Substitutions in a minibinder for a MIP18 family-like protein

The starting design was a helical minibinder of 74 residues, and its target was a MIP18 family-like domain-containing protein from Bacillota. Every structure and binding outcome here came from computation, and none from measurement.

Target sequence: MNNSADLRREPTRPADREALARTLLRNVYDPEIGLNIIDLGLVYDLQVDEQDRCRVLMTFTTAGCPVGGHLVNEVYEALTVLGFADVKVDITFDPPWSPQRMSPEARQQLGWP

Starting design: SKELERILRRPAKILVDELLATGDVEGALRKMESHLAKVAQFVNEEEKAFIRRFLRNFKKALGDFEELMRARNN

Folding the sequences together gives this model.
Amino acid sequence: MNNSADLRREPTRPADREALARTLLRNVYDPEIGLNIIDLGLVYDLQVDEQDRCRVLMTFTTAGCPVGGHLVNEVYEALTVLGFADVKVDITFDPPWSPQRMSPEARQQLGWP
Amino acid sequence: SKELERILRRPAKILVDELLATGDVEGALRKMESHLAKVAQFVNEEEKAFIRRFLRNFKKALGDFEELMRARNN
């Protein structure tokens, strides 16, 4: 029996705040590739704790991404509408991003084998 | 505008929690629009621009909620 997964297994439960937050980030696009950051696998972790604080750990497709700060701010603003007590967006390059993190749909769209 | 974000945090949480509990998308939108219209009367133009972005993002969240619920029901 899983911890939080028990709540996700109830057939009548609407989406929880964490799931909604993750879905909302599909509206945020990497401007160089033109795909959303969820399908690109740029979001390494998204958690909402018991104090309703939302933390996102994300990366970029390249370490020197010139639009990185703008992308982080876009993620932050997208999440503010959910009313979390706090929103923090952190960046990591460890591990570095790789194309294997992309969803099957994203790999197909980009012609990646 | 940190001050405006702070003011909007509690109404946003209340409406999102109600949305998650009831599924009432139209009610959540109507209540948020009403609240933002009141706040807009007392802010400058830069803050009005923030309110417009906030409402735009809130509407996206409502659409995403509908899509999420549709996907879970097949």

The binder met the target with its first and third helices. On helix 1, E5 hydrogen-bonded to target Y76, while R9 lay along the target's G83–A85 loop and hydrogen-bonded to the backbone of F84. Binder V16 rested on target L82. Binder K13 and D17 formed salt bridges with target D52 and R17, respectively.

On helix 3, F54, N57 and F58 gathered around target V81, and R53 paired with target E77. Farther along, binder K60, A61, D64 and L68 followed the target helix that carries A19, L20, T23, L24 and N27. Each variant below was built on the best design so far and compared with it.

1. Due to F58R, the predicted interaction was severely undermined. On helix 3, the phenylalanine had rested against target V81, and with arginine there the binder had no reliable placement. A charged group is costly to bury against a nonpolar side chain, which probably accounts for the loss. The starting design was kept.

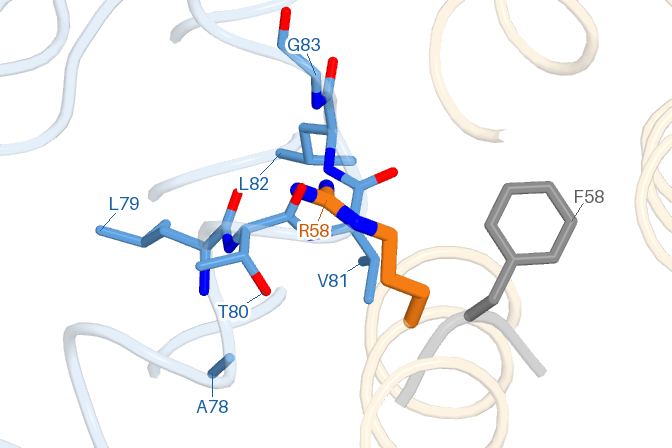
Binder F58R laid onto the earlier pose near target A78, V81 and L82, with the old side chain in gray, the new one in orange and target residues in blue. Dashes in these pictures mark polar contacts in a single prediction; some don't hold up in repeat predictions, and the text doesn't count them.

2. Against the target, the E5F variant was predicted to perform far worse than the starting design. The helix 1 glutamate had both touched target Y76 and hydrogen-bonded to it. Phenylalanine cannot make that bond, and no convincing complex emerged, suggesting that an aromatic ring was no replacement for the polar contact.

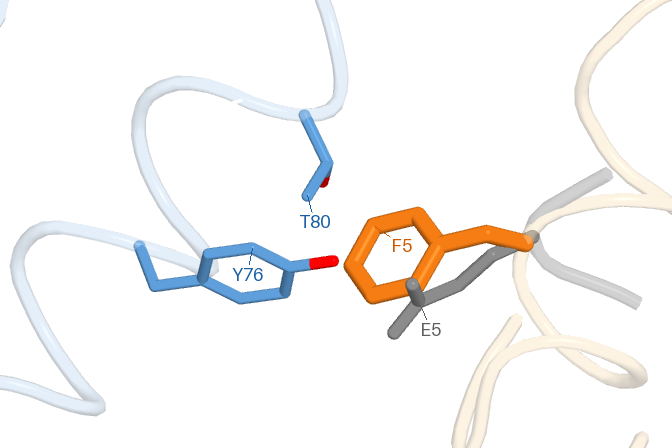
Binder E5F laid onto the earlier pose, beside target Y76 and T80.

3. Relative to the starting design, A12M made the protein a much poorer binder in the prediction. The helix 1 alanine had only grazed target V81, L82 and G83. Methionine pressed against V81, and binder F65 reached target L20, but the salt bridge from binder K13 to target D52 disappeared. The longer side chain may have nudged the helix out of a close fit.

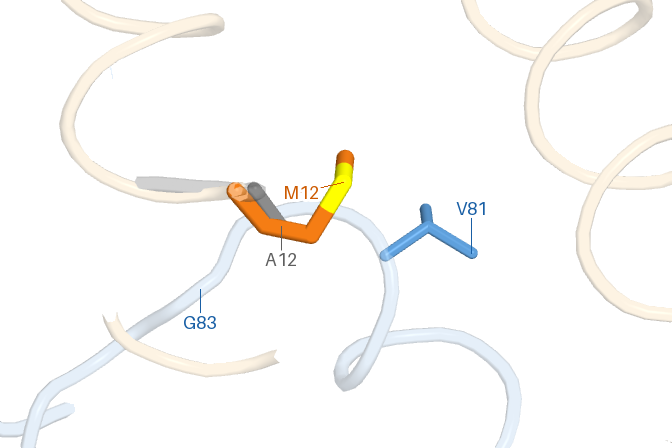
Binder A12M near target V81 and G83, with the old binder laid onto the new pose.

4. With N57V, the modelled interaction was weakened. Valine touched target V81 from helix 3 as asparagine had, and binder F65 gained contact with target L20. However, binder R9 lost its hydrogen bond to the target F84 backbone and its contact with A85. Valine branches close to the backbone, which may have shifted how the binder sat.

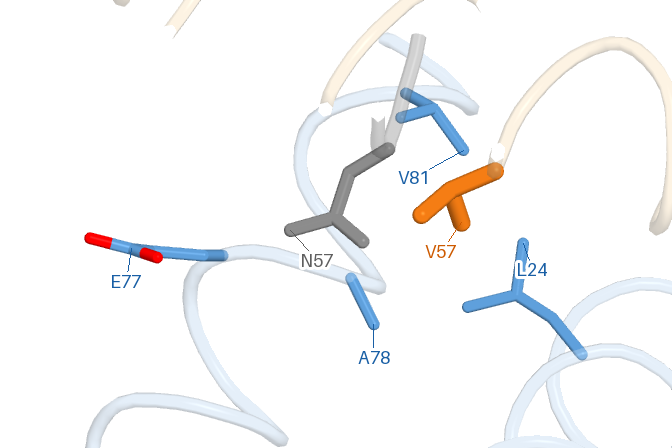
Binder N57V among target L24, E77, A78 and V81.

5. The variant combining R9W, D17L and L68A was predicted to perform far worse against the target than the starting design. Binder R9 had held the target's G83–A85 loop, D17 had paired with target R17, and L68 had covered target A19 and L20. The variant found no dependable binding position. Losing two charged groups on helix 1 or nonpolar bulk on helix 3 could each have mattered, but their effects cannot be separated.

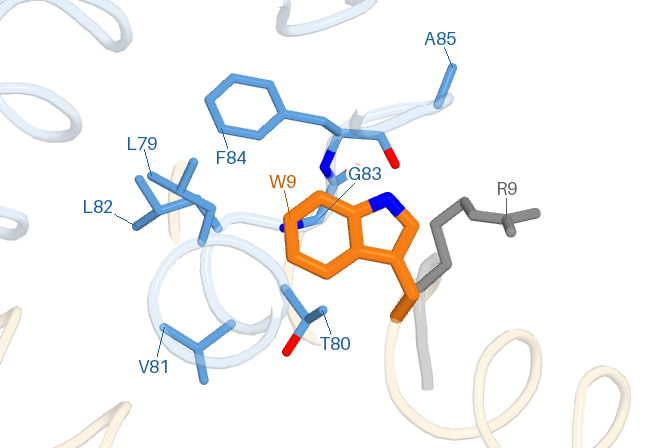
Binder R9W laid onto the earlier pose, beside target G83, F84 and A85.

6. Compared with the starting design, D17I, F54A and A61L together gave a much poorer predicted binder, whose position on the target was uncertain. The substitutions removed the charge facing target R17, took away the ring lying on target T80 and V81, and enlarged a small residue against target L24. Lost pairing, a cavity and crowding are all plausible causes, and none was tested alone.

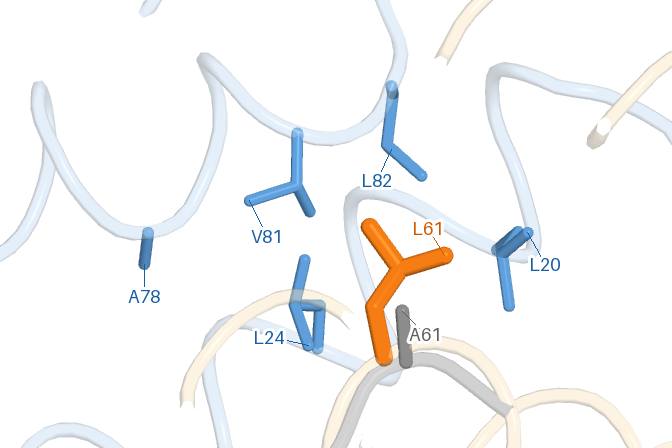
Binder A61L laid onto the earlier pose, near target L20, L24 and V81.

7. After K13Y, the predicted interaction was essentially undisturbed. The helix 1 lysine had formed a salt bridge with target D52 while sitting near the like charge of target R17. Tyrosine hydrogen-bonded to D52, kept the contact with target G83 and leaned on R17, as binder V16 now did too. Giving up both an attraction and a repulsion may have been an even trade. Lysine stayed.

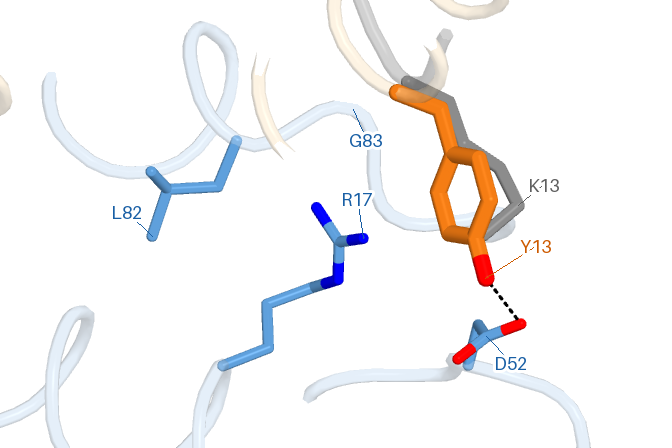
Binder K13Y beside target R17, D52 and G83.

8. Against the target, the D17P variant was expected to perform far worse than the starting design. The aspartate's salt bridge to target R17 was no longer possible, and no well-defined complex appeared. Proline also lacks the backbone hydrogen that a helix needs for its hydrogen bonds, so it may have distorted helix 1.

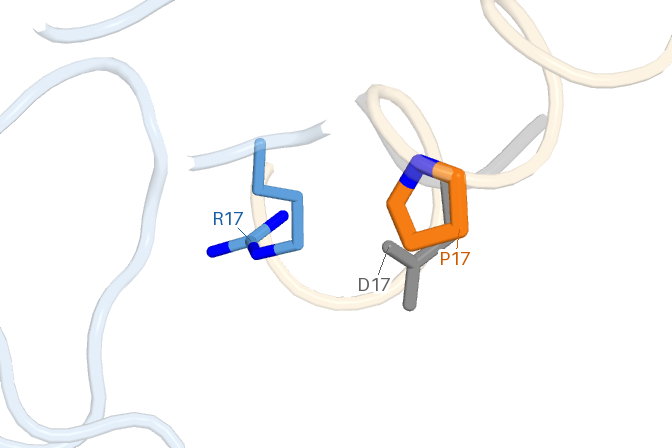
Binder D17P laid onto the earlier pose, opposite target R17.

9. Relative to the starting design, E5W, V16W and N57I made a far poorer binder in the model, and one that sat differently. Binder position 5 left target Y76 for L24, N27, E74, A78 and V81. Binder W16 only skimmed the area around target L82, where valine had been seated, and position 57 moved from target V81 to R26. The two large rings may not have fitted the original arrangement, though no single substitution can be blamed.

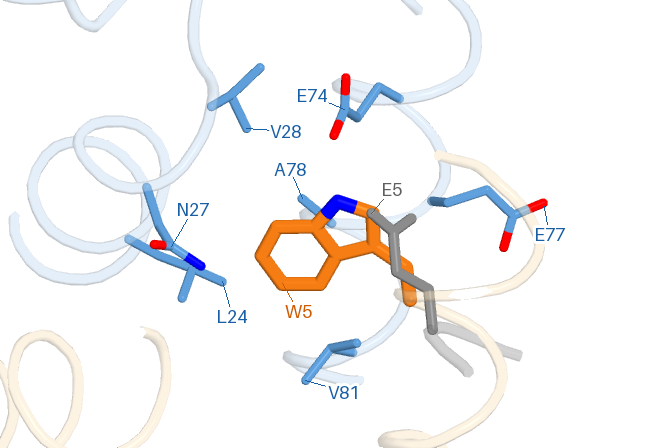
Binder E5W near target L24, N27, E74, A78 and V81, with the old binder laid onto the new pose.

10. Due to K13R, the predicted interaction was reinforced. Like lysine, the helix 1 arginine touched target D52 and G83, formed a salt bridge with D52 and lay near target R17. Its broader charged group offers more ways to meet a carboxylate, but the unchanged contacts do not explain the gain. This variant became the best design so far.

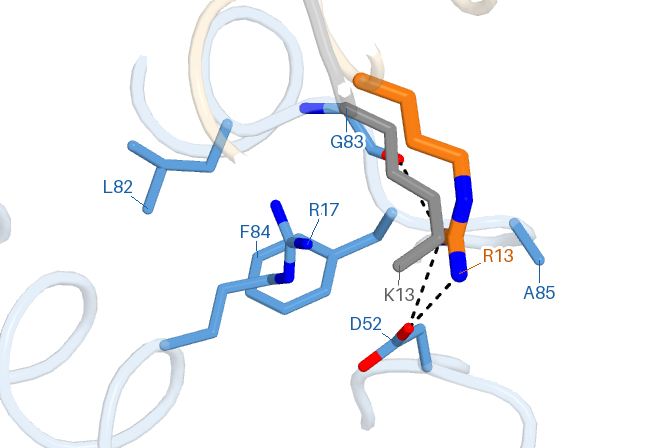
Binder K13R beside target R17, D52 and G83.

11. The L68Q variant was computed to perform worse against the target than the best design so far. On helix 3, leucine had lain against target L20, whereas glutamine hydrogen-bonded to target T23. Binder A21 also picked up target P11. Those additions apparently did not repay the lost nonpolar contact, and leucine was retained.

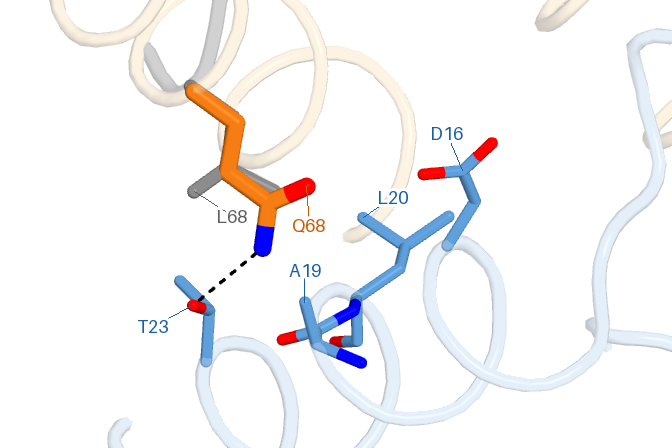
Binder L68Q near target A19, L20 and T23.

12. Next to the best design so far, R53Y, N57I and R72N produced a much poorer predicted binder, with no trustworthy placement. The two helix 3 arginines had formed salt bridges with target E77 and D16, respectively, and the asparagine had touched target A78. Removing both charge pairs could explain the drop, although isoleucine also shares the branching of the valine tried earlier at position 57.

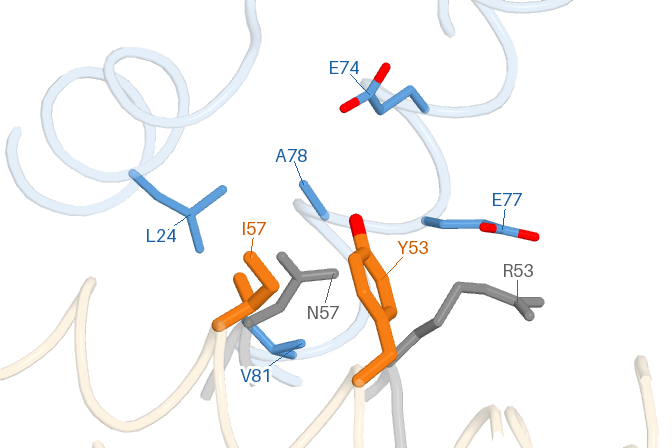
Binder N57I and R53Y near target L24, E77, A78 and V81.

13. F50Y left the modelled interaction about where it was. Either ring lay against target E77 from helix 3, so the added hydroxyl seemed to matter little. Binder F54 lost contact with target T80 at no evident overall cost. This variant was not carried forward.

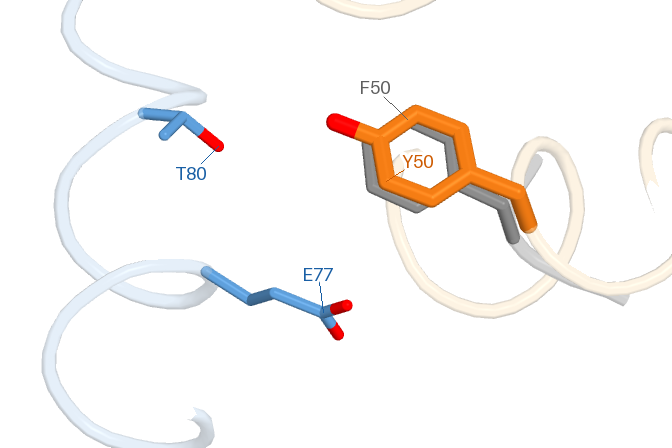
Binder F50Y beside target E77 and T80.

14. Against the target, the L20F variant was predicted to perform better than the best design so far. The binder's helix 1 leucine had touched target T12 and R17. Phenylalanine kept T12 and exchanged R17 for D16 and the target's own L20. The larger ring probably helped by reaching that nonpolar side chain. L20F was carried forward with K13R.

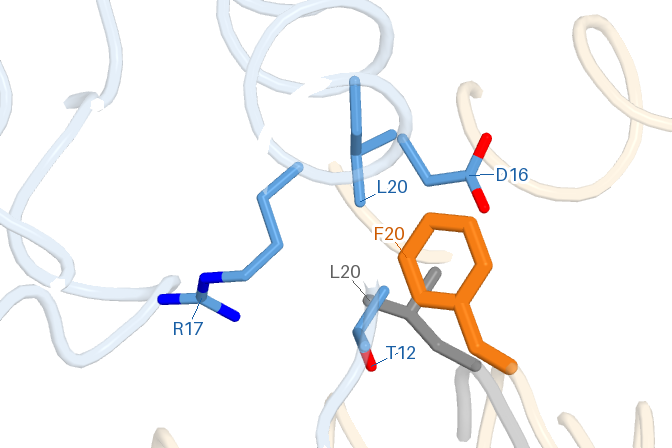
Binder L20F among target T12, D16, R17 and L20.

15. Relative to the best design so far, K2R, F50Y and D64A together made a better predicted binder. On helix 1, position 2 went from brushing target Y76 to having no consistent contact, while on helix 3, Y50 only grazed target E77 and T80. Binder A64 gave up aspartate's hydrogen bond to target N27, kept T23 and added L24. Binder N57 gained contacts with target A78 and V81, and binder E67 with target T23, though F54 lost target T80. A small nonpolar residue at 64 may have let the helices settle closer, but that substitution was never isolated. All three were kept.

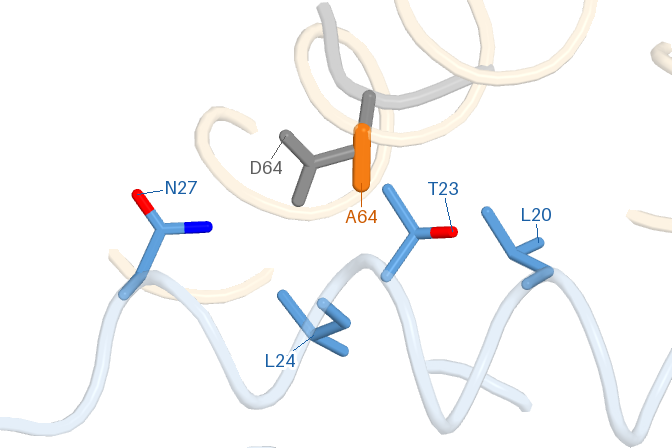
Binder D64A beside target T23, L24 and N27.

16. With the reversal R13K, the predicted interaction was largely undisturbed. Lysine touched target R17, D52 and G83 but lacked arginine's salt bridge to D52. Arginine's earlier advantage did not show here, so it may depend on the rest of the interface. R13 remained in place.

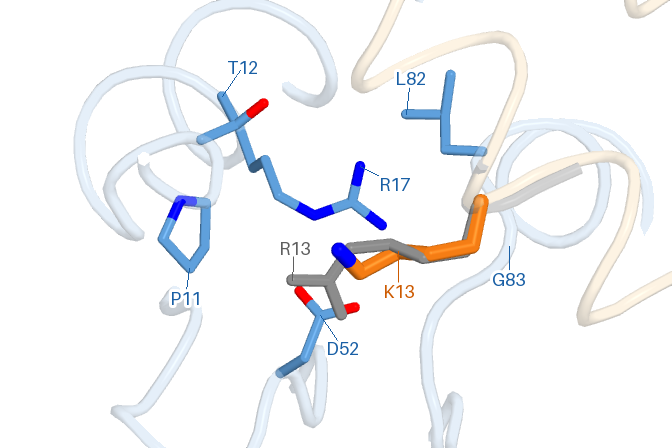
Binder R13K near target R17, D52 and G83.

17. The N57W variant was expected to perform on par with the best design so far. Asparagine had touched target A78 and V81, and tryptophan extended that reach to L24, N27, V28 and E77. Binder R13 also packed against target D52. There was evidently room for a large ring on this part of helix 3, but wider contact brought no clear benefit, and asparagine stayed.

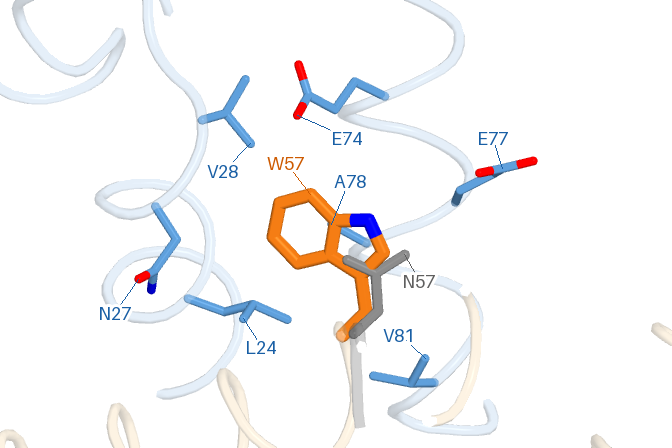
Binder N57W among target L24, N27, V28, E77, A78 and V81.

18. Compared with the best design so far, F58I gave an equivalent binder in the prediction. Isoleucine preserved the contact with target V81, which binder A12 now also touched. Taken with the arginine result, this suggests that position 58 needed a nonpolar side chain, though not necessarily an aromatic one. Phenylalanine was retained.

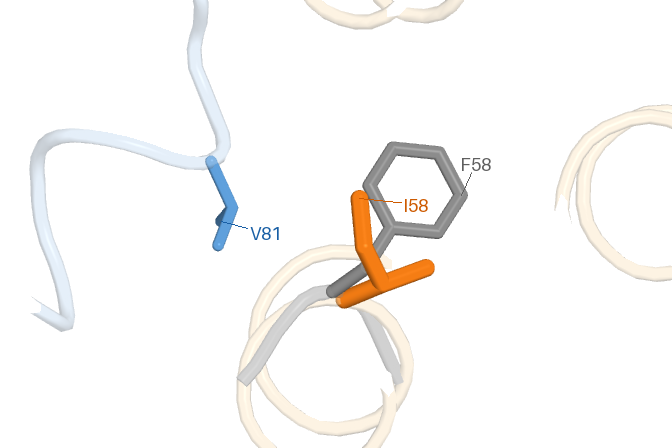
Binder F58I against target V81.

19. After A21D, the computed interaction was about the same. The helix 1 alanine had rested on R9 in a target loop. Aspartate could in principle pair with that arginine, but it made only glancing contact and no salt bridge, perhaps because the loop is mobile. The substitution was not kept.

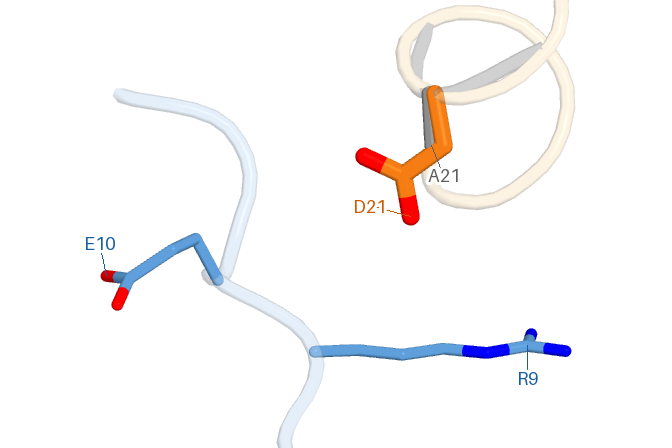
Binder A21D near target R9 and E10.

The best design overall was variant 15, which carried K2R, K13R, L20F, F50Y and D64A. It was predicted to bind far better than the starting design, and its interface was modelled with confidence.

Final design: SRELERILRRPARILVDELFATGDVEGALRKMESHLAKVAQFVNEEEKAYIRRFLRNFKKALGAFEELMRARNN

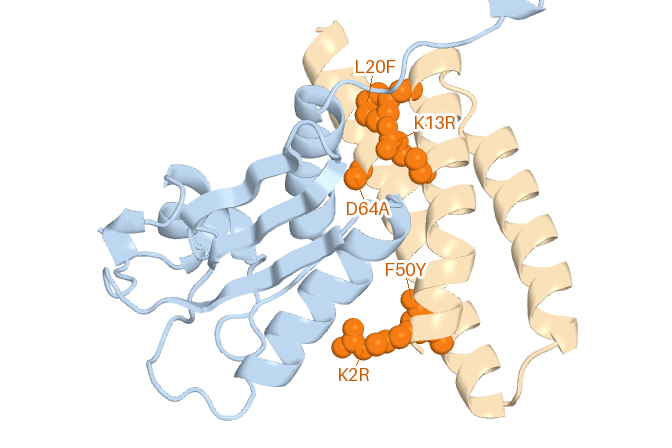
The final complex, with the target in pale blue, the binder in pale orange and the side chains that differ from the start as orange spheres.

For this target, the predictions favor two helices that cover the nonpolar surface formed by target L20, L24, V81 and L82. On the binder, V16, F54, A61 and a hydrophobic residue at 58 supplied much of that cover, with phenylalanine and isoleucine serving about equally at 58. Facing target L20, phenylalanine was preferred to leucine at binder position 20, and leucine to glutamine at 68. Alanine at 64 fitted against target T23 and L24, although its support came only from a combined change.

Around that center, the predictions favor matched polar partners. Binder E5 met target Y76, binder R9 held the backbone of target F84, and binder D17 hydrogen-bonded to target T12 in the final complex. Binder R13, R53, E67 and R72 formed salt bridges with target D52, E77, R26 and D16, respectively. Arginine was as good as or better than lysine at 13, while positions 21 and 50 tolerated the substitutions tried.

The predictions argue against arginine at binder position 58, an aromatic ring at 5, added bulk at 12 and proline at 17. At 57, asparagine or tryptophan appeared safer than a side chain branched near the backbone. New contacts alone were a poor guide to predicted binding, particularly when they came at the expense of those already holding helix 1 to the target.